# Editing a nanobody against the antiterminator LoaP

The target is LoaP from Eubacteriales, possibly a single domain of it: MWYTLQVKKGQEEYFCQMIQEKINKKSKNTLIQECFFLQRERMKKFGGRFHKVQEIVFPPYIFVHTNQEKEVTQLFEQTPELSELLHSKQFTPLQKEEVDFILRWGDETHLLKLSVIRVNEDKTVEIIDGSLKNYKKELVKLDLHRRTAIIQTQFLGEKQEIHLGFQIMGKDL

The starting binder is a 114-residue nanobody: QVQLVESGGGLVQAEGSLRLSCLVSGDTENAIYLGWYRQAPGKQREFVARILRDGSTNYADSVRGRFTISKDNSKKTLYLQMGSLQPEDTAVYYCRLGSYDNYWGQGTQVTVSS

Structure prediction before any mutation:
């Protein structure tokens, strides 16, 4: 089963590493199959120029896969930092659609890189490279001036907007 | 219910080649990707390669250019063609189906001798 865990902001990588080290090393079997968080690249303009930046998606949530929730919960209780998270009810099962979304996200490091678009002579926009084409159903807006695509999804019952970056062929490349 | 059965592992000399197979049975309608992972003794399981539903692929940097993932939908088989094998490629190789229910095979041993 897949779960999300709300950790301390800015500590997503730290908690993923700590969980894998402390929980999986204490068990004869691998109790945590995967632990990760999502990232994306986007373009931000400062100093008159666009810069590529990398940001966390859904901070401060991390994602955990386990088939043995009961045993994982018991080991979390024995680890002070993880025990605190359990007592605040921050270990939440994901819905099927949420799992599909996170597993499609990005590459093997869970990083969604910039896409490449073309603006045709008739002013239509074509996605020619990158993962943005895989989120057409979620796409709400393309802002060419800001090099930003806005996608919308549901996460834990709440509507979420995610800003994704792209480069324009012939301008940025 | 999904079952994944790996085969094709064995002993091979350095610079040699090997092709792994993973027979996929059961309902795969909800599969998001198929992939290969490996675990060397005393190390954590690591990503090797995956192929998504749309046919796009990802490779770990350590195998890029040497390994090729592919699938044959008619045979329900995932392949990993491994070339230019080195002793550090020695591991148990696991087939994985990435989905809501997430499935793993039992693994096949690959040993690369110097």
């Amino acid at each position: 089963m897949w779960y999300t865990l709300q950790v301390k902001k800015g500590q997503e990588e730290y908690f993923c590493q700590m969980i894998q080290e402390k929980i999986n090393k204490k068990s004869k079997n691998t109790l945590i199959q995967e632990c990760f968080f999502l990232q994306r690249e986007r373009m931000k303009k400062f100093g008159g120029r666009f810069h590529k930046v990398q940001e966390i998606v859904f901070p401060p949530y991390i994602f955990v896969h386990t088939n043995q929730e009961k045993e994982v919960t018991q080991l979390f209780e024995q680890t002070p930092e993880l025990s605190e998270l359990l007592h605040s009810k921050q270990f939440t099962p994901l819905q099927k659609e949420e799992v599909d979304f996170i597993l499609r996200w990005g590459d093997e490091t869970h990083l969604l890189k910039l896409s490449v678009i073309r603006v045709n002579e008739d002013k239509t926009v074509e996605i020619i490279d990158g993962s943005l084409k895989n989120y057409k159903k979620e796409l709400v807006k393309l802002d060419l001036h800001r090099r930003t695509a806005i996608i919308q999804t549901q996460f834990l019952g709440e509507k979420q907007e995610i800003h994704l970056g792209f480069q324009i062929m012939g301008k940025d490349l | 219910q999904v079952q994944l059965v790996e085969s094709g592992g064995g002993l091979v000399q350095a610079e040699g080649s090997l092709r792994l197979s993973c027979l996929v049975s059961g309902d795969t309608e909800n599969a998001i990707y198929l992939g290969w992972y490996r675990q060397a003794p005393g190390k954590q399981r690591e990503f090797v390669a995956r192929i998504l539903r749309d046919g796009s692929t990802n490779y770990a940097d350590s195998v890029r250019g040497r390994f090729t993932i592919s699938k044959d939908n008619s045979k329900k088989t995932l392949y990993l063609q491994m070339g230019s094998l080195q002793p550090e490629d020695t591991a148990v190789y696991y087939c994985r189906l990435g989905s809501y229910d997430n499935y793993w095979g039992q693994g096949t041993q690959v040993t690369v001798s110097s």

The site on the target combines a helical face (K96, V99, D100, L103, R104), loop residues on either side of it (L94, Q95, G106, D107, E108) and strand residues (M1, W2, E34, H65). Both chains are numbered sequentially, without an antibody numbering scheme. All structures and effects described here come from computation, and none is an experimental measurement.

Each round makes an edit to the best binder so far, called the parent sequence, and is judged against it.

## The helical face

What happens when I32V shortens a CDR1 side chain lying against the target's helix? Predicted binding is stronger, and V32 enters the parent sequence. Valine packs against target D100, L103 and R104 just as isoleucine does, and binder N30 gains a contact with target K96. Losing a methylene group may let the loop settle more comfortably against the helix.

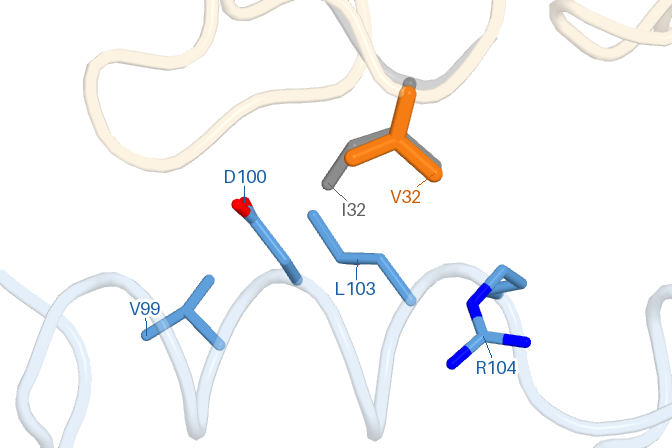
I32V beside target V99, D100, L103 and R104, with the old side chain in gray, the new one in orange and target residues in blue. Throughout, dashed lines are the polar contacts of just the one model drawn; the description keeps to bonds found in a majority of the models.

In CDR3, how does Y100Q, an exchange of an aromatic ring for an amide, fare? The modelled interaction gets weaker, so tyrosine stays. Binder Y100 lies against target Q95, K96 and V99 and makes a backbone hydrogen bond to W2, whereas glutamine keeps only the V99 contact. A broad ring probably covers the nonpolar parts of these side chains better than a narrow, flexible one can.

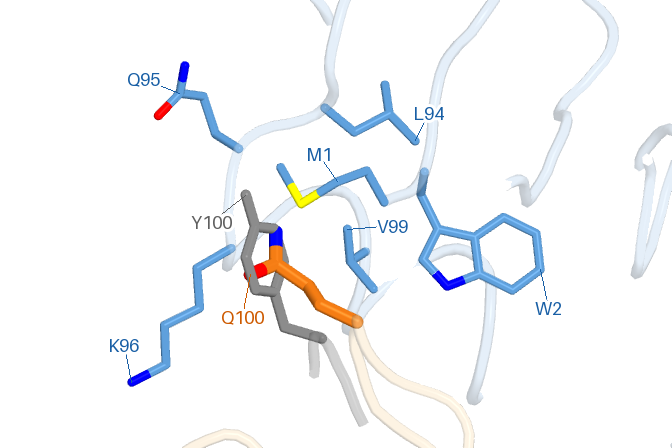
Y100Q with target W2, Q95, K96 and V99.

## The end of the helix

What does R50L, which puts a hydrophobic residue in CDR2, do? It is predicted to weaken binding sharply and is discarded. Binder R50 hydrogen-bonds to the backbone of target L103 and G106, where the helix gives way to a loop. Carbonyl groups at a helix end are natural partners for arginine, and leucine has no donor to offer them. The variant cannot be placed reliably on the target, so its own contacts are unknown.

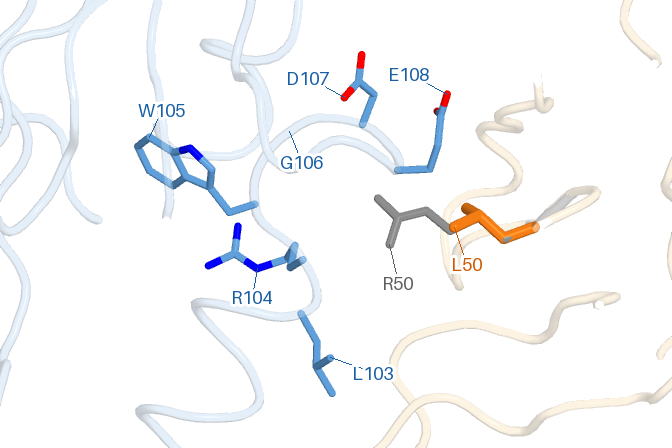
R50L, with the variant laid onto the earlier design's pose, near target L103, R104, G106 and D107.

And R50T, which offers a hydroxyl at the same position? This variant ranks far lower, and arginine remains. Again the modelling yields no trustworthy arrangement of the complex. Threonine can donate a hydrogen bond, but it is uncharged and probably too short to reach the target backbone at L103 and G106.

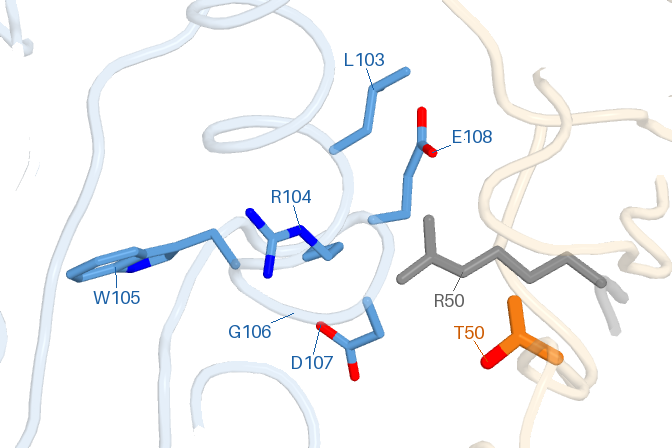
R50T near target L103, R104, G106 and D107.

## CDR1 and CDR3 across the helix and strands

How does the interface respond to N30H in CDR1? Predicted binding is essentially unchanged, and the parent sequence keeps asparagine. Binder N30 both packs against target K96 and hydrogen-bonds to it, while histidine retains only the packing. That hydrogen bond therefore seems to add little, perhaps because water is an equally good partner for the lysine.

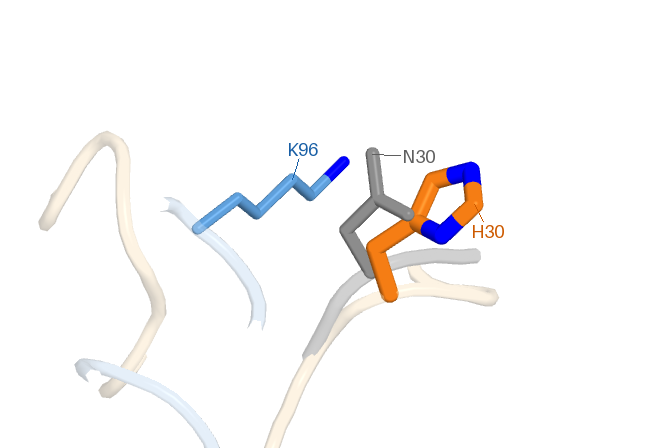
N30H next to target K96.

What follows from Y33N, which replaces a CDR1 ring with a small polar group? Predicted binding is greatly reduced, and the edit is dropped. Binder Y33 only grazes target L103, yet the asparagine variant has no dependable docked structure. So slight a contact does not explain the loss. The ring may instead support the binder's own loops.

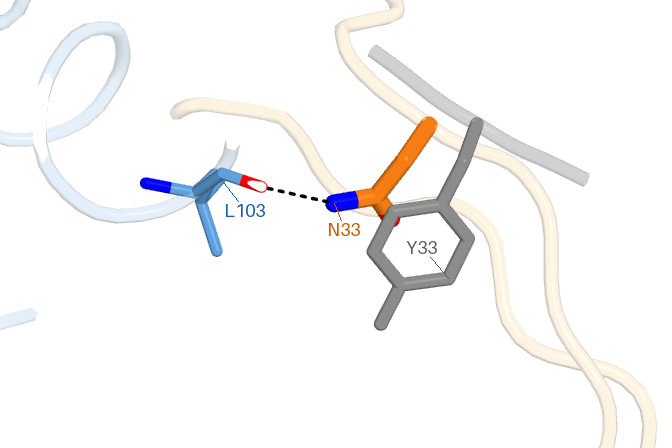
Y33N near target L103.

What is the effect of N102R, a longer, charged side chain in CDR3? The modelled interaction gets much weaker, so N102 is retained. This binder asparagine rests against target H65 and hydrogen-bonds to it, while with arginine the binder's placement becomes uncertain. Target E34 is nearby, but it already forms a salt bridge with binder R96 in the starting design. Another large cation may crowd the area or disturb that pairing.

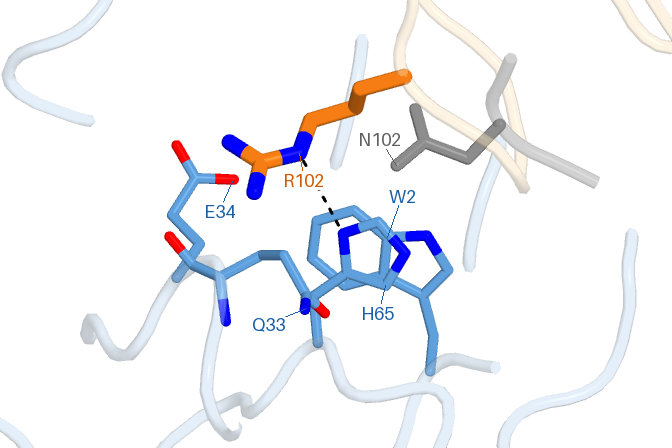
N102R among target W2, Q33, E34 and H65.

What comes of adding a methyl group to CDR3 with G98A? The design ranks higher, and the parent sequence now carries I32V/G98A. Glycine and alanine both merely brush target L103, so the contacts do not account for the gain. Alanine allows fewer backbone conformations and may steady the loop in a useful shape.

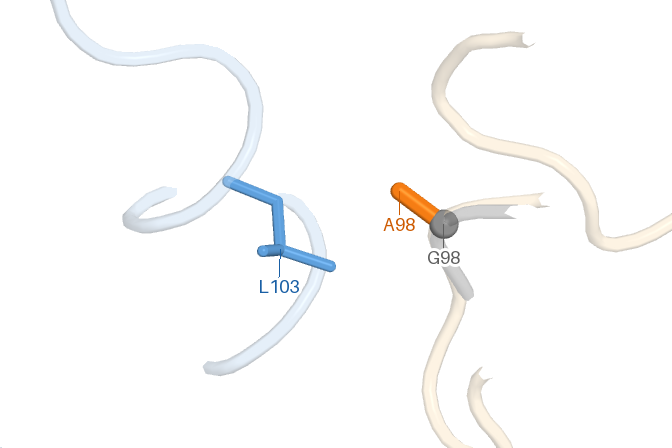
G98A near target L103.

How does Y33L, hydrophobic but not aromatic, compare with the parent sequence? Predicted binding is weaker, and tyrosine stays. Leucine makes the same faint contact with target L103, but binder N102 loses its hydrogen bond to target H65. This distant change fits the idea that binder Y33 helps position CDR3. The penalty is milder than for asparagine against an earlier parent sequence, which suggests that hydrophobic bulk replaces part of the ring's role.

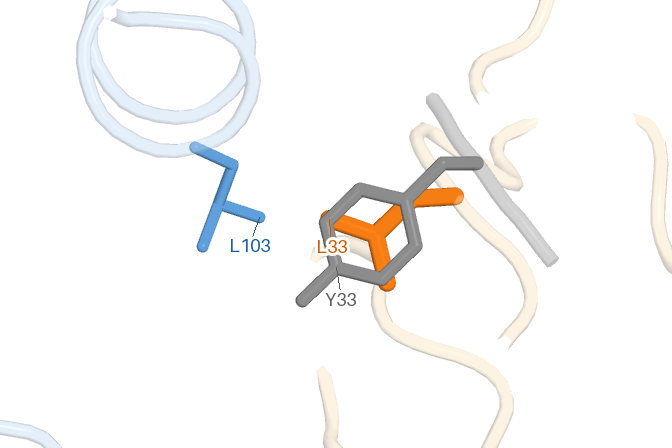
Y33L near target L103.

What does N30H do now that A98 is present? Once more, predicted binding stays about level, and the edit is not carried forward. This time histidine preserves both the packing and the hydrogen bond with target K96. Since the outcome is alike with and without that bond, this binder position appears to accept either residue.

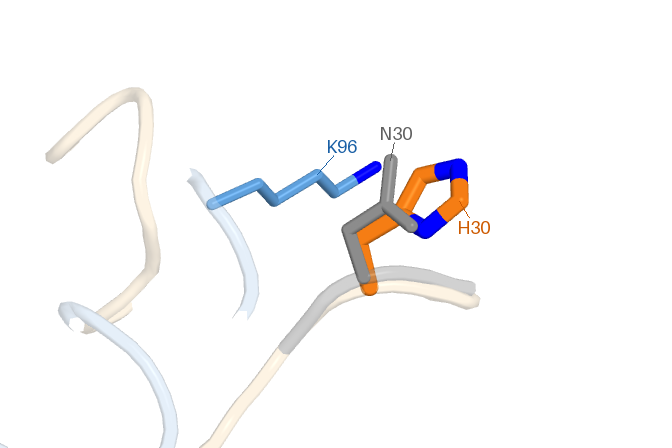
N30H next to target K96, in the binder carrying A98.

What happens when S99G removes a CDR3 side chain altogether? Predicted binding is improved, and the parent sequence becomes I32V/G98A/S99G. Binder residue 99 hydrogen-bonds to target W2 through its backbone, so the bond survives without the serine hydroxyl. No new contact explains the gain. Glycine may ease a tight fit near target V99 and L103, or allow a more comfortable turn.

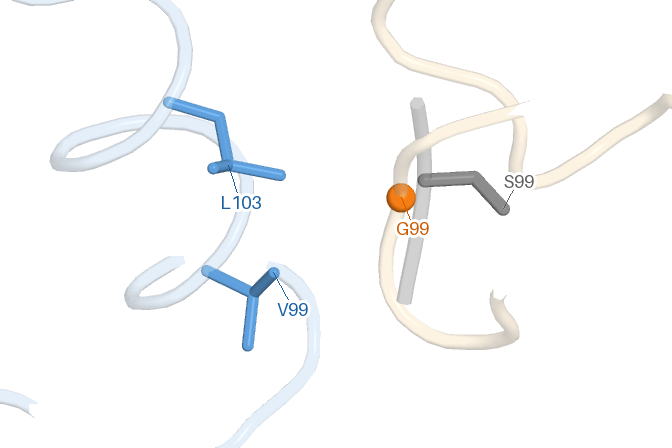
S99G beside target V99 and L103.

## CDR2 and CDR3 along the helix and adjoining loop

How does the binder fare with an amide in CDR2, from R50N? Predicted binding is much weaker, and R50 stays. The hydrogen bonds to the backbone of target L103 and G106 give way to glancing contacts with R104, W105 and G106, and the binder shifts. Its Y33 and F47 now pack against target G106 and its Y37 hydrogen-bonds to that residue's backbone, while F47 leaves target E108. These new contacts apparently cannot replace arginine's long, charged reach.

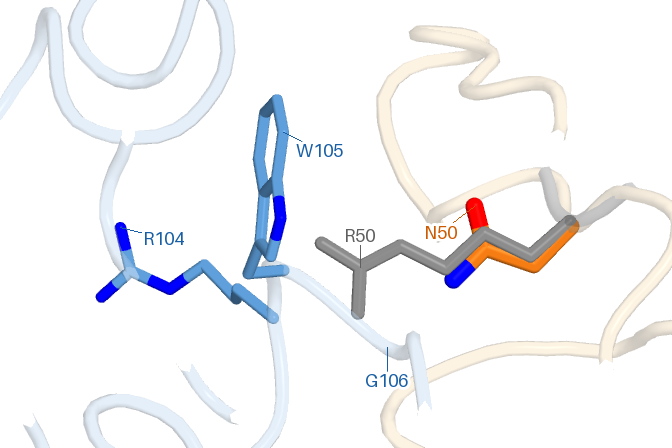
R50N, with the old binder laid onto the new pose, near target R104, W105 and G106.

What does G99H do by placing a ring in the CDR3 turn? It ranks far lower and is set aside. The backbone hydrogen bond to target W2 disappears, and histidine only skims target W2, V99 and L103. Binder N30 also loses its packing against target K96. A bulky side chain here probably holds the loop away from the surface.

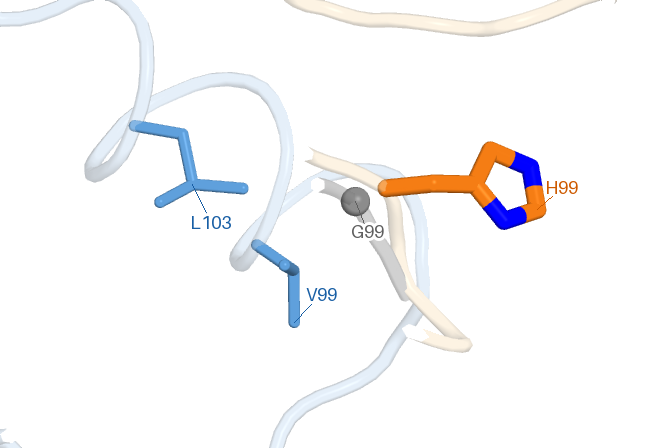
G99H beside target V99 and L103.

What changes when D54S removes a negative charge from CDR2? The modelled interaction is about as strong as before, so the parent sequence keeps D54. The aspartate has no consistent partner on the target, whereas the new serine and binder S56 both hydrogen-bond to target N134. Such bonds at the rim may do little more than replace bonds to water.

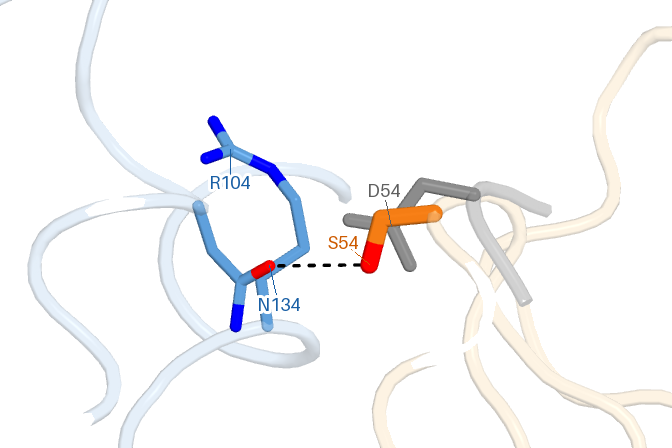
D54S near target R104 and N134.

And G99F, with a nonpolar ring in the turn? It is predicted to weaken binding greatly, and glycine remains. Phenylalanine makes only marginal contact with target W2 and L103, and both the backbone bond to W2 and binder N30's packing on target K96 are lost. Binder R53 gains a salt bridge with target D100, and binder Y100 packs against target M1, without making up the difference. Taken with serine and histidine, this suggests that size matters more here than polarity.

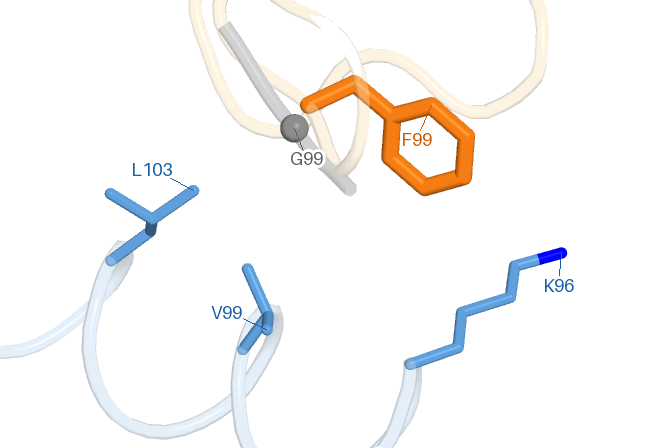
G99F among target K96, V99 and L103.

What results from R50I, a branched hydrophobic residue facing the end of the helix? Predicted binding is steeply reduced, and the edit is not kept. Isoleucine has no lasting contact with the target, in place of arginine's hydrogen bonds to the backbone of L103 and G106. Like leucine, threonine and asparagine, it lacks the length and charge that this spot appears to need.

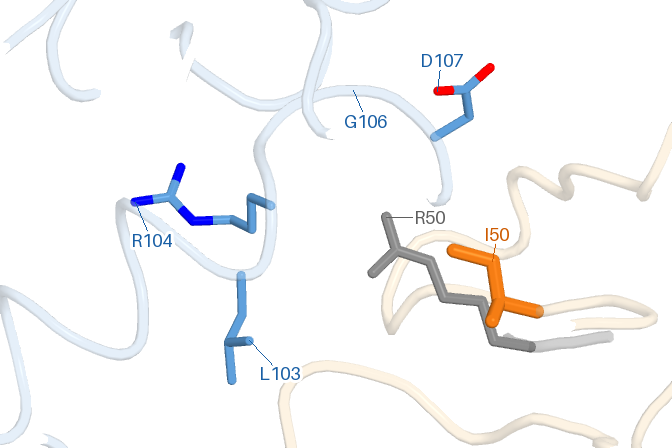
R50I near target L103, R104, G106 and D107.

## The interface as a whole

The best design carries I32V/G98A/S99G, ranks far higher than the starting binder and has a confidently modelled interface.

Its sequence is: QVQLVESGGGLVQAEGSLRLSCLVSGDTENAVYLGWYRQAPGKQREFVARILRDGSTNYADSVRGRFTISKDNSKKTLYLQMGSLQPEDTAVYYCRLAGYDNYWGQGTQVTVSS

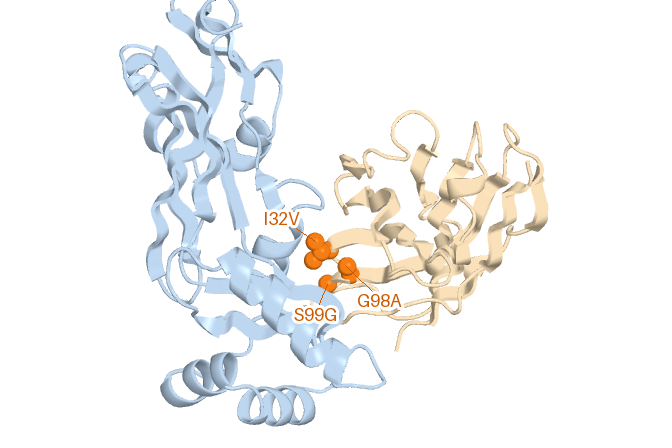
The whole final complex, with the target in pale blue, the binder in pale orange and side chains that differ from the start as orange spheres.

The predictions favor a binder with R50, whose long, charged side chain reaches the backbone of target L103 and G106. Along the helix, they favor a compact V32 against target D100, L103 and R104, and an aromatic Y100 over target Q95, K96 and V99. Binder CDR3 does best with alanine at 98, glycine at 99 bonding to target W2 through its backbone, and a small N102 against target H65. Binder Y33 is preferred despite its slight contact.

Binder R96 pairs with target E34, while binder F47, L52 and N58 pack against target E108, R104 and D107 respectively. These positions are not varied, so their importance is untested. Binder positions 30 and 54 tolerate the polar replacements tried, without gain.

The predictions argue against shorter, uncharged residues at binder position 50, rings at 99, arginine at 102, and giving up the tyrosine at 33 or 100. This target appears to reward a close fit to its helix and backbone more than extra hydrogen bonds at the rim.